# A nanobody on the side of a four helix bundle

The surface this nanobody covered lay along neighboring helices of a four helix bundle protein from Fulvivirga sedimenti and spread onto the loops beside them. Every structure and change in binding described here is a computer prediction, not a laboratory observation.

Target: MIEDKSLVGIKAKEFAIAAVRVYKNELLTKKEFIMSKQFLRSSTSIGANISEATGSYSRKDFSNKISIAYKEARESLYWLDLLHETGYITQTDFKALQETLVQINKMLFAILRSTHFGKAENKSTTDY

Starting nanobody: EVQLVESGGGLVQAGGSLRLSCVASGITISSNVLAWYRQPPGNERDWVATIADDITIYADSVKGRFTVSRDNAKNTLYLQMNSLEPEDTATYYCWDANNEIWGQGTLVTVSS

This is the structural model for those sequences.
């Protein structure tokens, strides 16, 4: 319930569903299994980490989970771009996935920034 | 024109309560990441609270005393401040992280 109400959580779930469908329709049929595994792992982890963040009981735990989601979203963009540039994903599906992922990245960054105006180093001091 | 306008600040004795409002015009804030910051006299702005839809989170110094909320129908962000302490004295700003827009601030003074 909580995870499905936030806009960023909803977008992350939509992205994960779309990534799975692209895997089934384009990557699996082209027998691409190596980059696809990385793409699916990172793509489905975005929403999972957002969901864990909404259950956090401390600012440190919340920021850490959102930071992980942000890193996974940036990794997903890397794999998406690579899969497209190597001809595994159509331009239409690439553009749709990219637009959603950019929105997710902007929202996650806004959340992280909203807690650390002028003090971006705090994220790295709470890592690990 | 796009702006955020805070109100509700004032003088209050320690232990008292205030409710701040931040009204947005020229933009819709319903899906945005919004925050409250405060700037104590002679200091930098410090983060107070963030709201993103149903997600709320607070600075440790205000947790349990402050509550952030939003009324999307009124395009307004709120900060309910209870059990105020002199250290809460600051100018309070609302921040729309999506559009990177600050309000002009409302002064809260907590006297002992």

Residues are numbered sequentially, not by an antibody scheme. At the start, the binder's CDR2 loop lay against target Ser6, Leu7, Thr54 and Phe62, while all three CDR loops and the framework shared the target stretch from Ala110 to Phe117. Each mutant was built from and compared with the best design so far, called the reference. Its substitutions were carried forward only if it became the new reference.

## The Phe62 patch and the Ala110 helix

The first mutant, I55V with I57F, was predicted to weaken binding. Binder Ile55 had rested against target Ser6, Thr54 and Phe62, and Ile57 had also met Phe62. The mutant could not be placed reliably, so its contacts are unknown. Shortening one side chain while enlarging the other may have spoiled their shared fit.

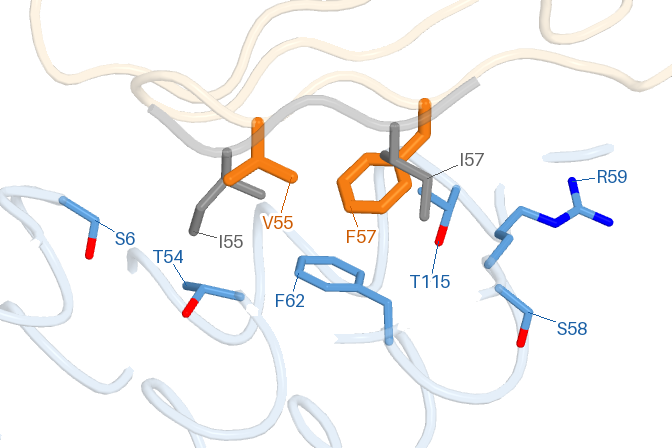
I55V and I57F near target Ser6, Thr54 and Phe62, with old side chains gray, new ones orange and target residues blue. Throughout, dashed lines are the polar contacts of just the one model drawn; the description keeps to bonds found in a majority of the models.

S31R with A97V made the nanobody much more likely to bind, by the model, and became the reference. Binder Arg31 reached target Leu7, whereas serine had lacked a stable partner. Val97 kept alanine's contacts with target Ala110 and Ser114, perhaps filling the space better, and binder Tyr37 gained a hydrogen bond to the backbone of target His116. Neither substitution was tested alone.

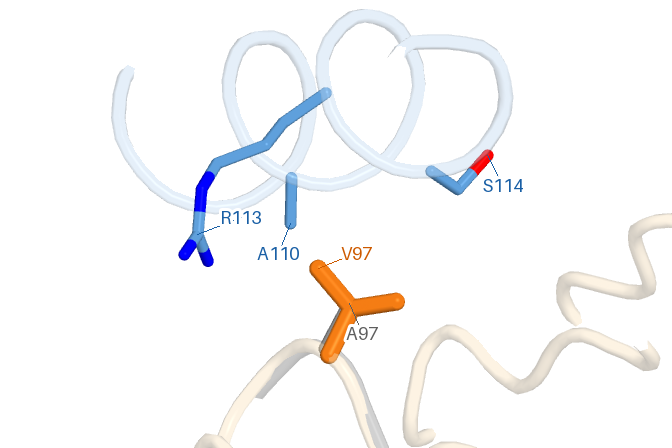
A97V beside target Ala110, Arg113 and Ser114.

Combining A35K, D53G, I55F and E100P was predicted to weaken binding greatly. Binder Ala35 had grazed target Ser114, Asp53 had hydrogen-bonded to the Leu7 backbone, Ile55 had covered Phe62, and Glu100 had formed a salt bridge with Arg113. No dependable complex emerged, and the loss cannot be assigned to any single change.

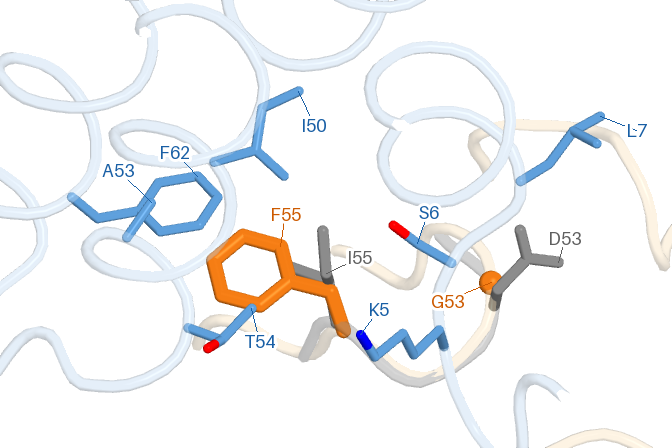
I55F and D53G, overlaid on the reference pose, near target Ser6, Leu7 and Phe62.

With D54K and V97Y, the model found binding far less likely. Binder Asp54 had leaned on target Lys5, and Val97 on Ala110 and Ser114. The mutant's position was uncertain, but lysine could have repelled Lys5, and tyrosine may have been too large to sit against the helix.

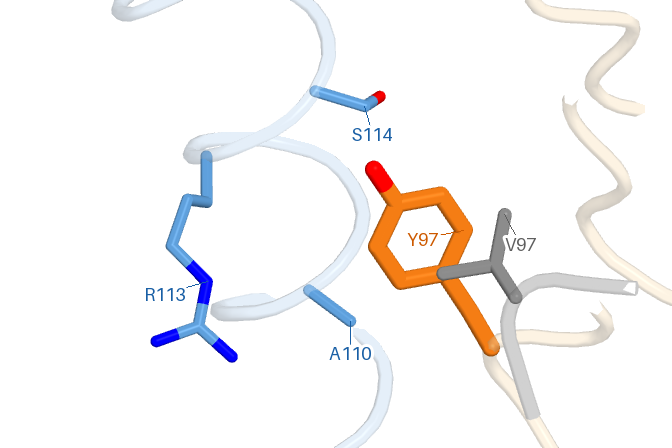
V97Y with target Ala110, Arg113 and Ser114.

## CDR2 between Lys5 and Phe62

D54I and I55M left predicted binding about the same. Binder Ile54 touched target Lys5 as aspartate had, while Met55 kept target Ser6 and Phe62 but lost Thr54. A flexible hydrophobic chain seemed an adequate stand-in at position 55.

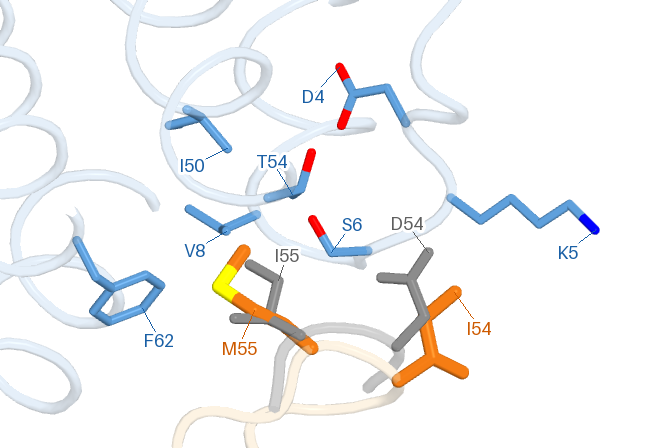
I55M and D54I near target Lys5, Ser6 and Phe62.

The pairing of S30L and I57A was predicted to strengthen binding and became the reference. Binder residue 30 had no lasting contact in either form, and Ala57 kept target Phe62 while giving up Arg59. Elsewhere, binder Asp60 met target Ser58 and Lys63 hydrogen-bonded to the Ser56 backbone, although binder Asp54 now sat near the similarly charged target Asp4. The smaller side chain may have let this edge settle closer.

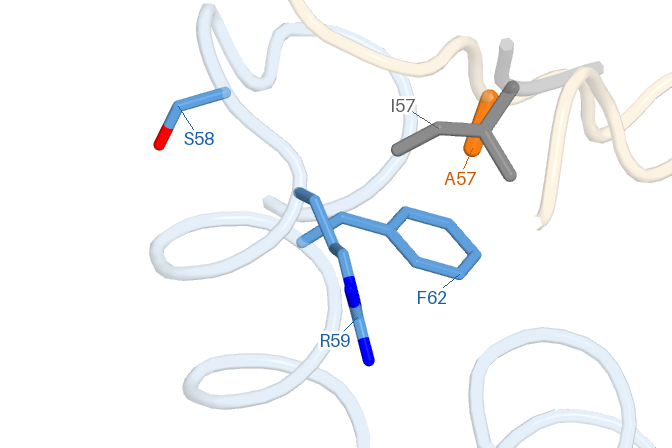
I57A beside target Ser58, Arg59 and Phe62.

A mutant carrying D54S and E100G was about as likely to bind as the reference, by the model. Binder Ser54 replaced the like-charge encounter with a hydrogen bond to target Asp4, but lost one to the Lys5 backbone. Gly100 gave up the salt bridge to target Arg113. Either these effects offset each other or none mattered much.

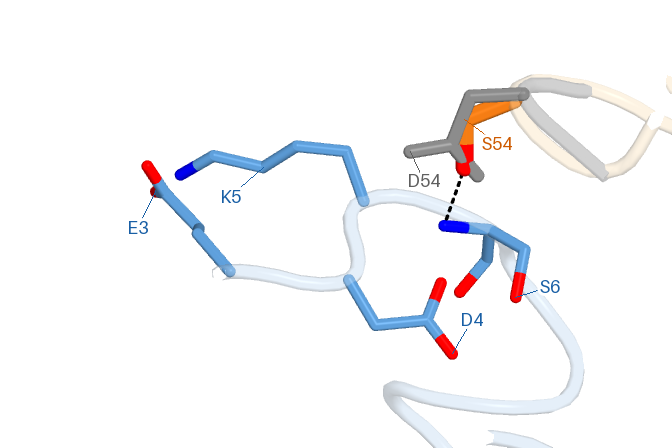
D54S among target Asp4, Lys5 and Ser6.

## Around Ser114 and Phe117

I55L with W95L made no appreciable difference to predicted binding. Binder Leu55 retained target Phe62 without Ser6, and Leu95 retained Phe117 without Ser114. Binder Tyr37 also stopped resting on Ser114, while Glu100 reached Phe117 and Asp54 no longer sat close to target Asp4. Keeping hydrophobic cover on both target rings may have been enough.

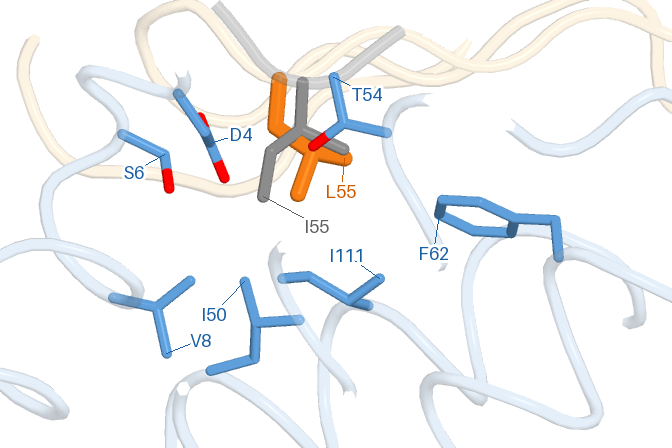
I55L near target Ser6, Thr54 and Phe62.

T50F and A57N together were predicted to weaken binding sharply. Binder Thr50 had nestled against target Ser114 and hydrogen-bonded to it, and Ala57 had touched Phe62. The model found no convincing arrangement for the mutant. Phenylalanine lacks threonine's hydroxyl, and both substitutions added bulk where space was probably limited.

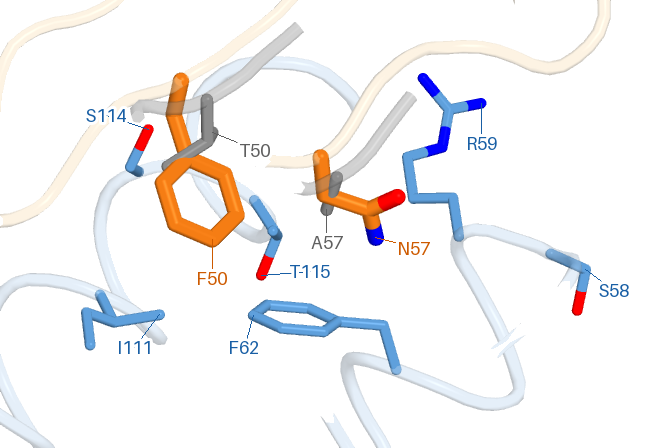
T50F and A57N with target Arg59, Phe62 and Ser114.

T50M with E100K was far less likely to bind, by the model, and its contacts could not be established. Methionine could not reproduce threonine's hydrogen bond to target Ser114, and lysine reversed the charge facing target Arg113. Losing that salt bridge had been tolerated in the Gly100 mutant, so suspicion fell on the change at position 50, new repulsion, or both.

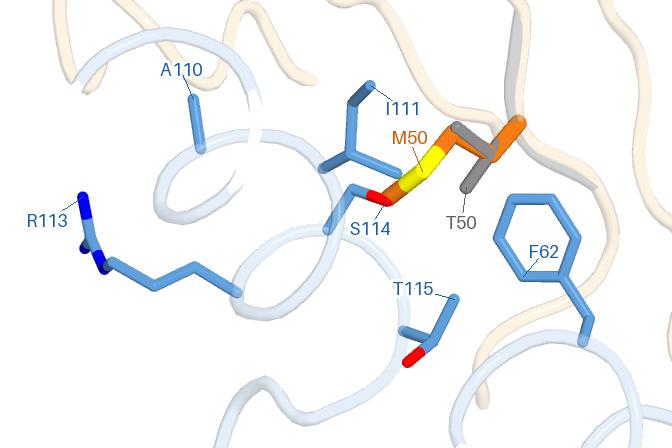
T50M, overlaid on the reference pose, near target Ile111, Ser114 and Thr115.

## Ile111 and the target's N-terminal segment

The prediction for V33S with Y58F was weaker binding. Binder Val33 had spanned target Ala110 and Ile111, but serine reached only Ala110. Binder residue 58 also lost its faint contact with target Arg59. Uncovering the hydrophobic Ile111 was a plausible cost.

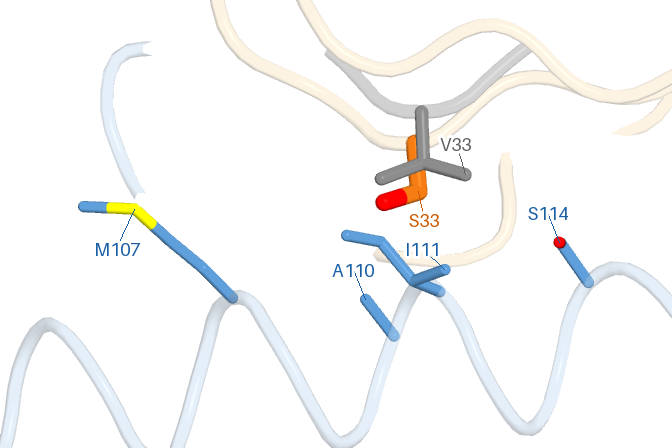
V33S beside target Met107, Ala110 and Ile111.

D53F plus T56S was also predicted to weaken binding. Binder Phe53 lay against target Ser6 and Leu7 but lacked aspartate's hydrogen bond to the Leu7 backbone, and binder Ser56 lost threonine's light touch on target Phe62. The ring's extra packing apparently did not repay those losses.

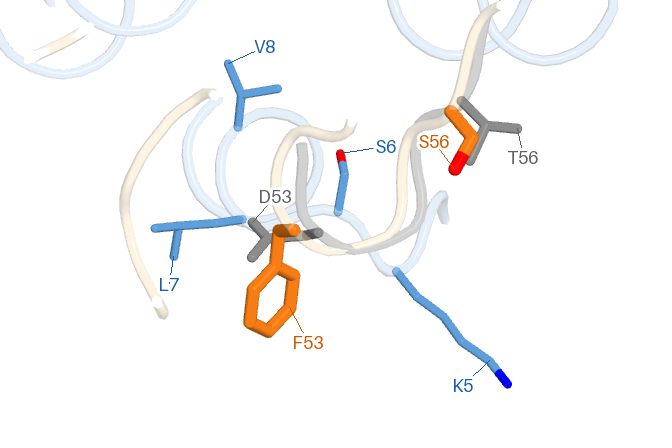
D53F and T56S with target Lys5, Ser6 and Leu7.

Introducing D53N and D54N made binding less likely, by the model. Binder Asn53 contacted target Ser6 and Leu7, and Asn54 only brushed Lys5. The aspartates' hydrogen bonds to this stretch of target backbone were gone, which may have outweighed relieving the repulsion with target Asp4.

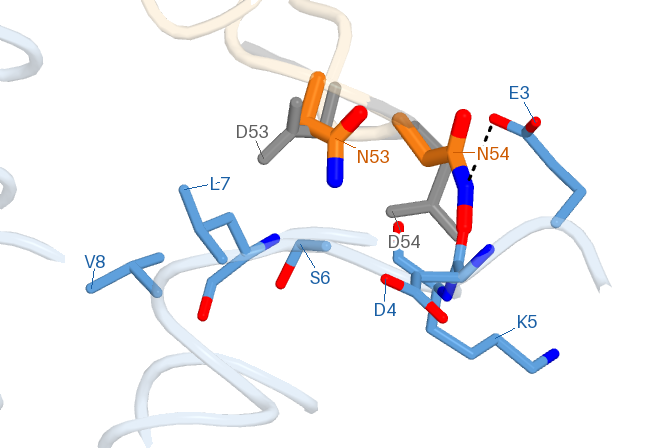
D53N and D54N along target Asp4, Lys5, Ser6 and Leu7.

For R31D with D54S, predicted binding was essentially unchanged. Binder Asp31 touched target Leu7 as arginine had, suggesting that this contact did not need a positive charge. Ser54 kept the hydrogen bond to the target's Ser6 backbone, shedding both the Lys5 contacts and the like-charge encounter with Asp4.

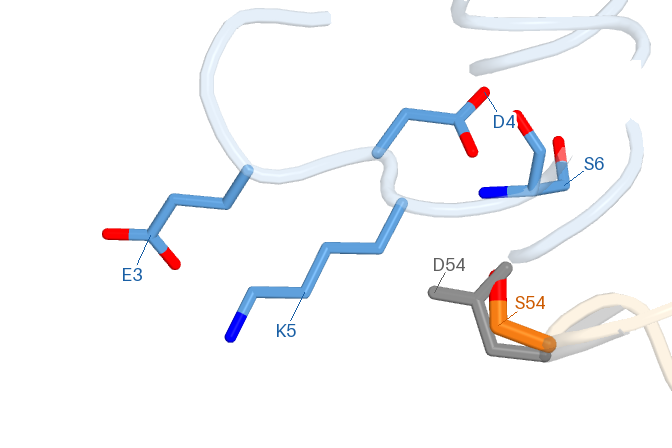
D54S next to target Asp4, Lys5 and Ser6.

## The surface around Ile50 and Thr54

The mutant with D53G, I55L, T56I and N98L was predicted to strengthen binding and became the reference. Binder Leu55 added target Ile50, Ala53 and Thr54 to the existing Ser6 and Phe62 contacts. Leu98 sat more fully on target Ala110, Ile56 still only skimmed Phe62, and Gly53 lost the hydrogen bond to Leu7.

Nearby, binder Asp54 gained a salt bridge with target Lys5 and a backbone hydrogen bond with Asp4, which binder Leu30 now touched too. Leu55 had not reached this far when paired with W95L, so flexible glycine may have helped the loop reseat.

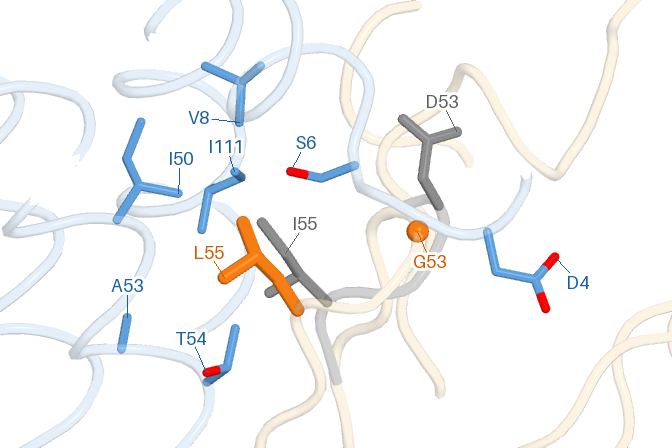
I55L and D53G near target Ser6, Ile50, Ala53 and Thr54.

V33L with L55W left the nanobody much less likely to bind, by the model. Binder Val33 had fitted against target Ala110 and Ile111, and Leu55 into the patch beside Phe62. No trustworthy placement was found, and either larger side chain could have overfilled its site.

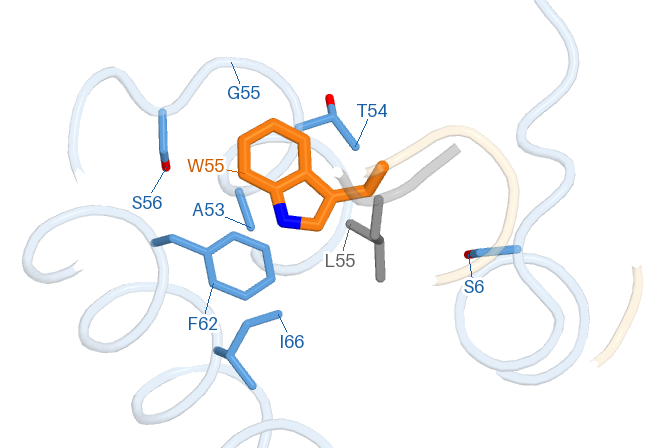
L55W with target Ala53, Thr54 and Phe62.

## The whole interface

The best design carried S30L, S31R, D53G, I55L, T56I, I57A, A97V and N98L. By the model, it was far more likely to bind than the starting nanobody, and its interface was predicted with confidence.

Final nanobody: EVQLVESGGGLVQAGGSLRLSCVASGITILRNVLAWYRQPPGNERDWVATIAGDLIAYADSVKGRFTVSRDNAKNTLYLQMNSLEPEDTATYYCWDVLNEIWGQGTLVTVSS

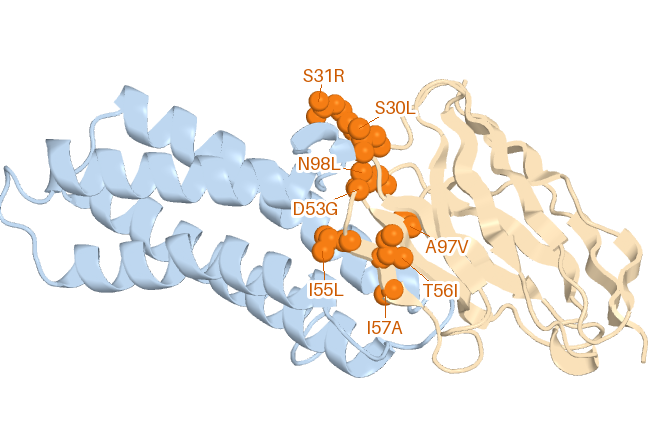
The final complex, with the target pale blue, the binder pale orange and side chains that differ from the start as orange spheres.

Because substitutions always came in groups, the preferences at single positions are inferences. The predictions favored modestly sized hydrophobic side chains against the helices: binder Leu55 among target Ile50, Thr54 and Phe62, Ala57 beside Phe62, Val33 on Ala110 and Ile111, and Val97 and Leu98 around Ala110. Binder Thr50 supplied a small hydrogen-bonding partner for target Ser114, while Tyr37, Trp95 and Trp102 surrounded target Phe117.

Binder positions 31 and 54 accepted more varied chemistry, though the best design kept Asp54 for its salt bridge and backbone hydrogen bonds. The predictions argued against aromatic rings at binder positions 50, 53, 55, 57 and 97, against replacing Val33 or Thr50, and against lysine facing target Lys5 or Arg113. Overall, they favored a close aliphatic fit on the helices, with polar contacts to the loops beside them.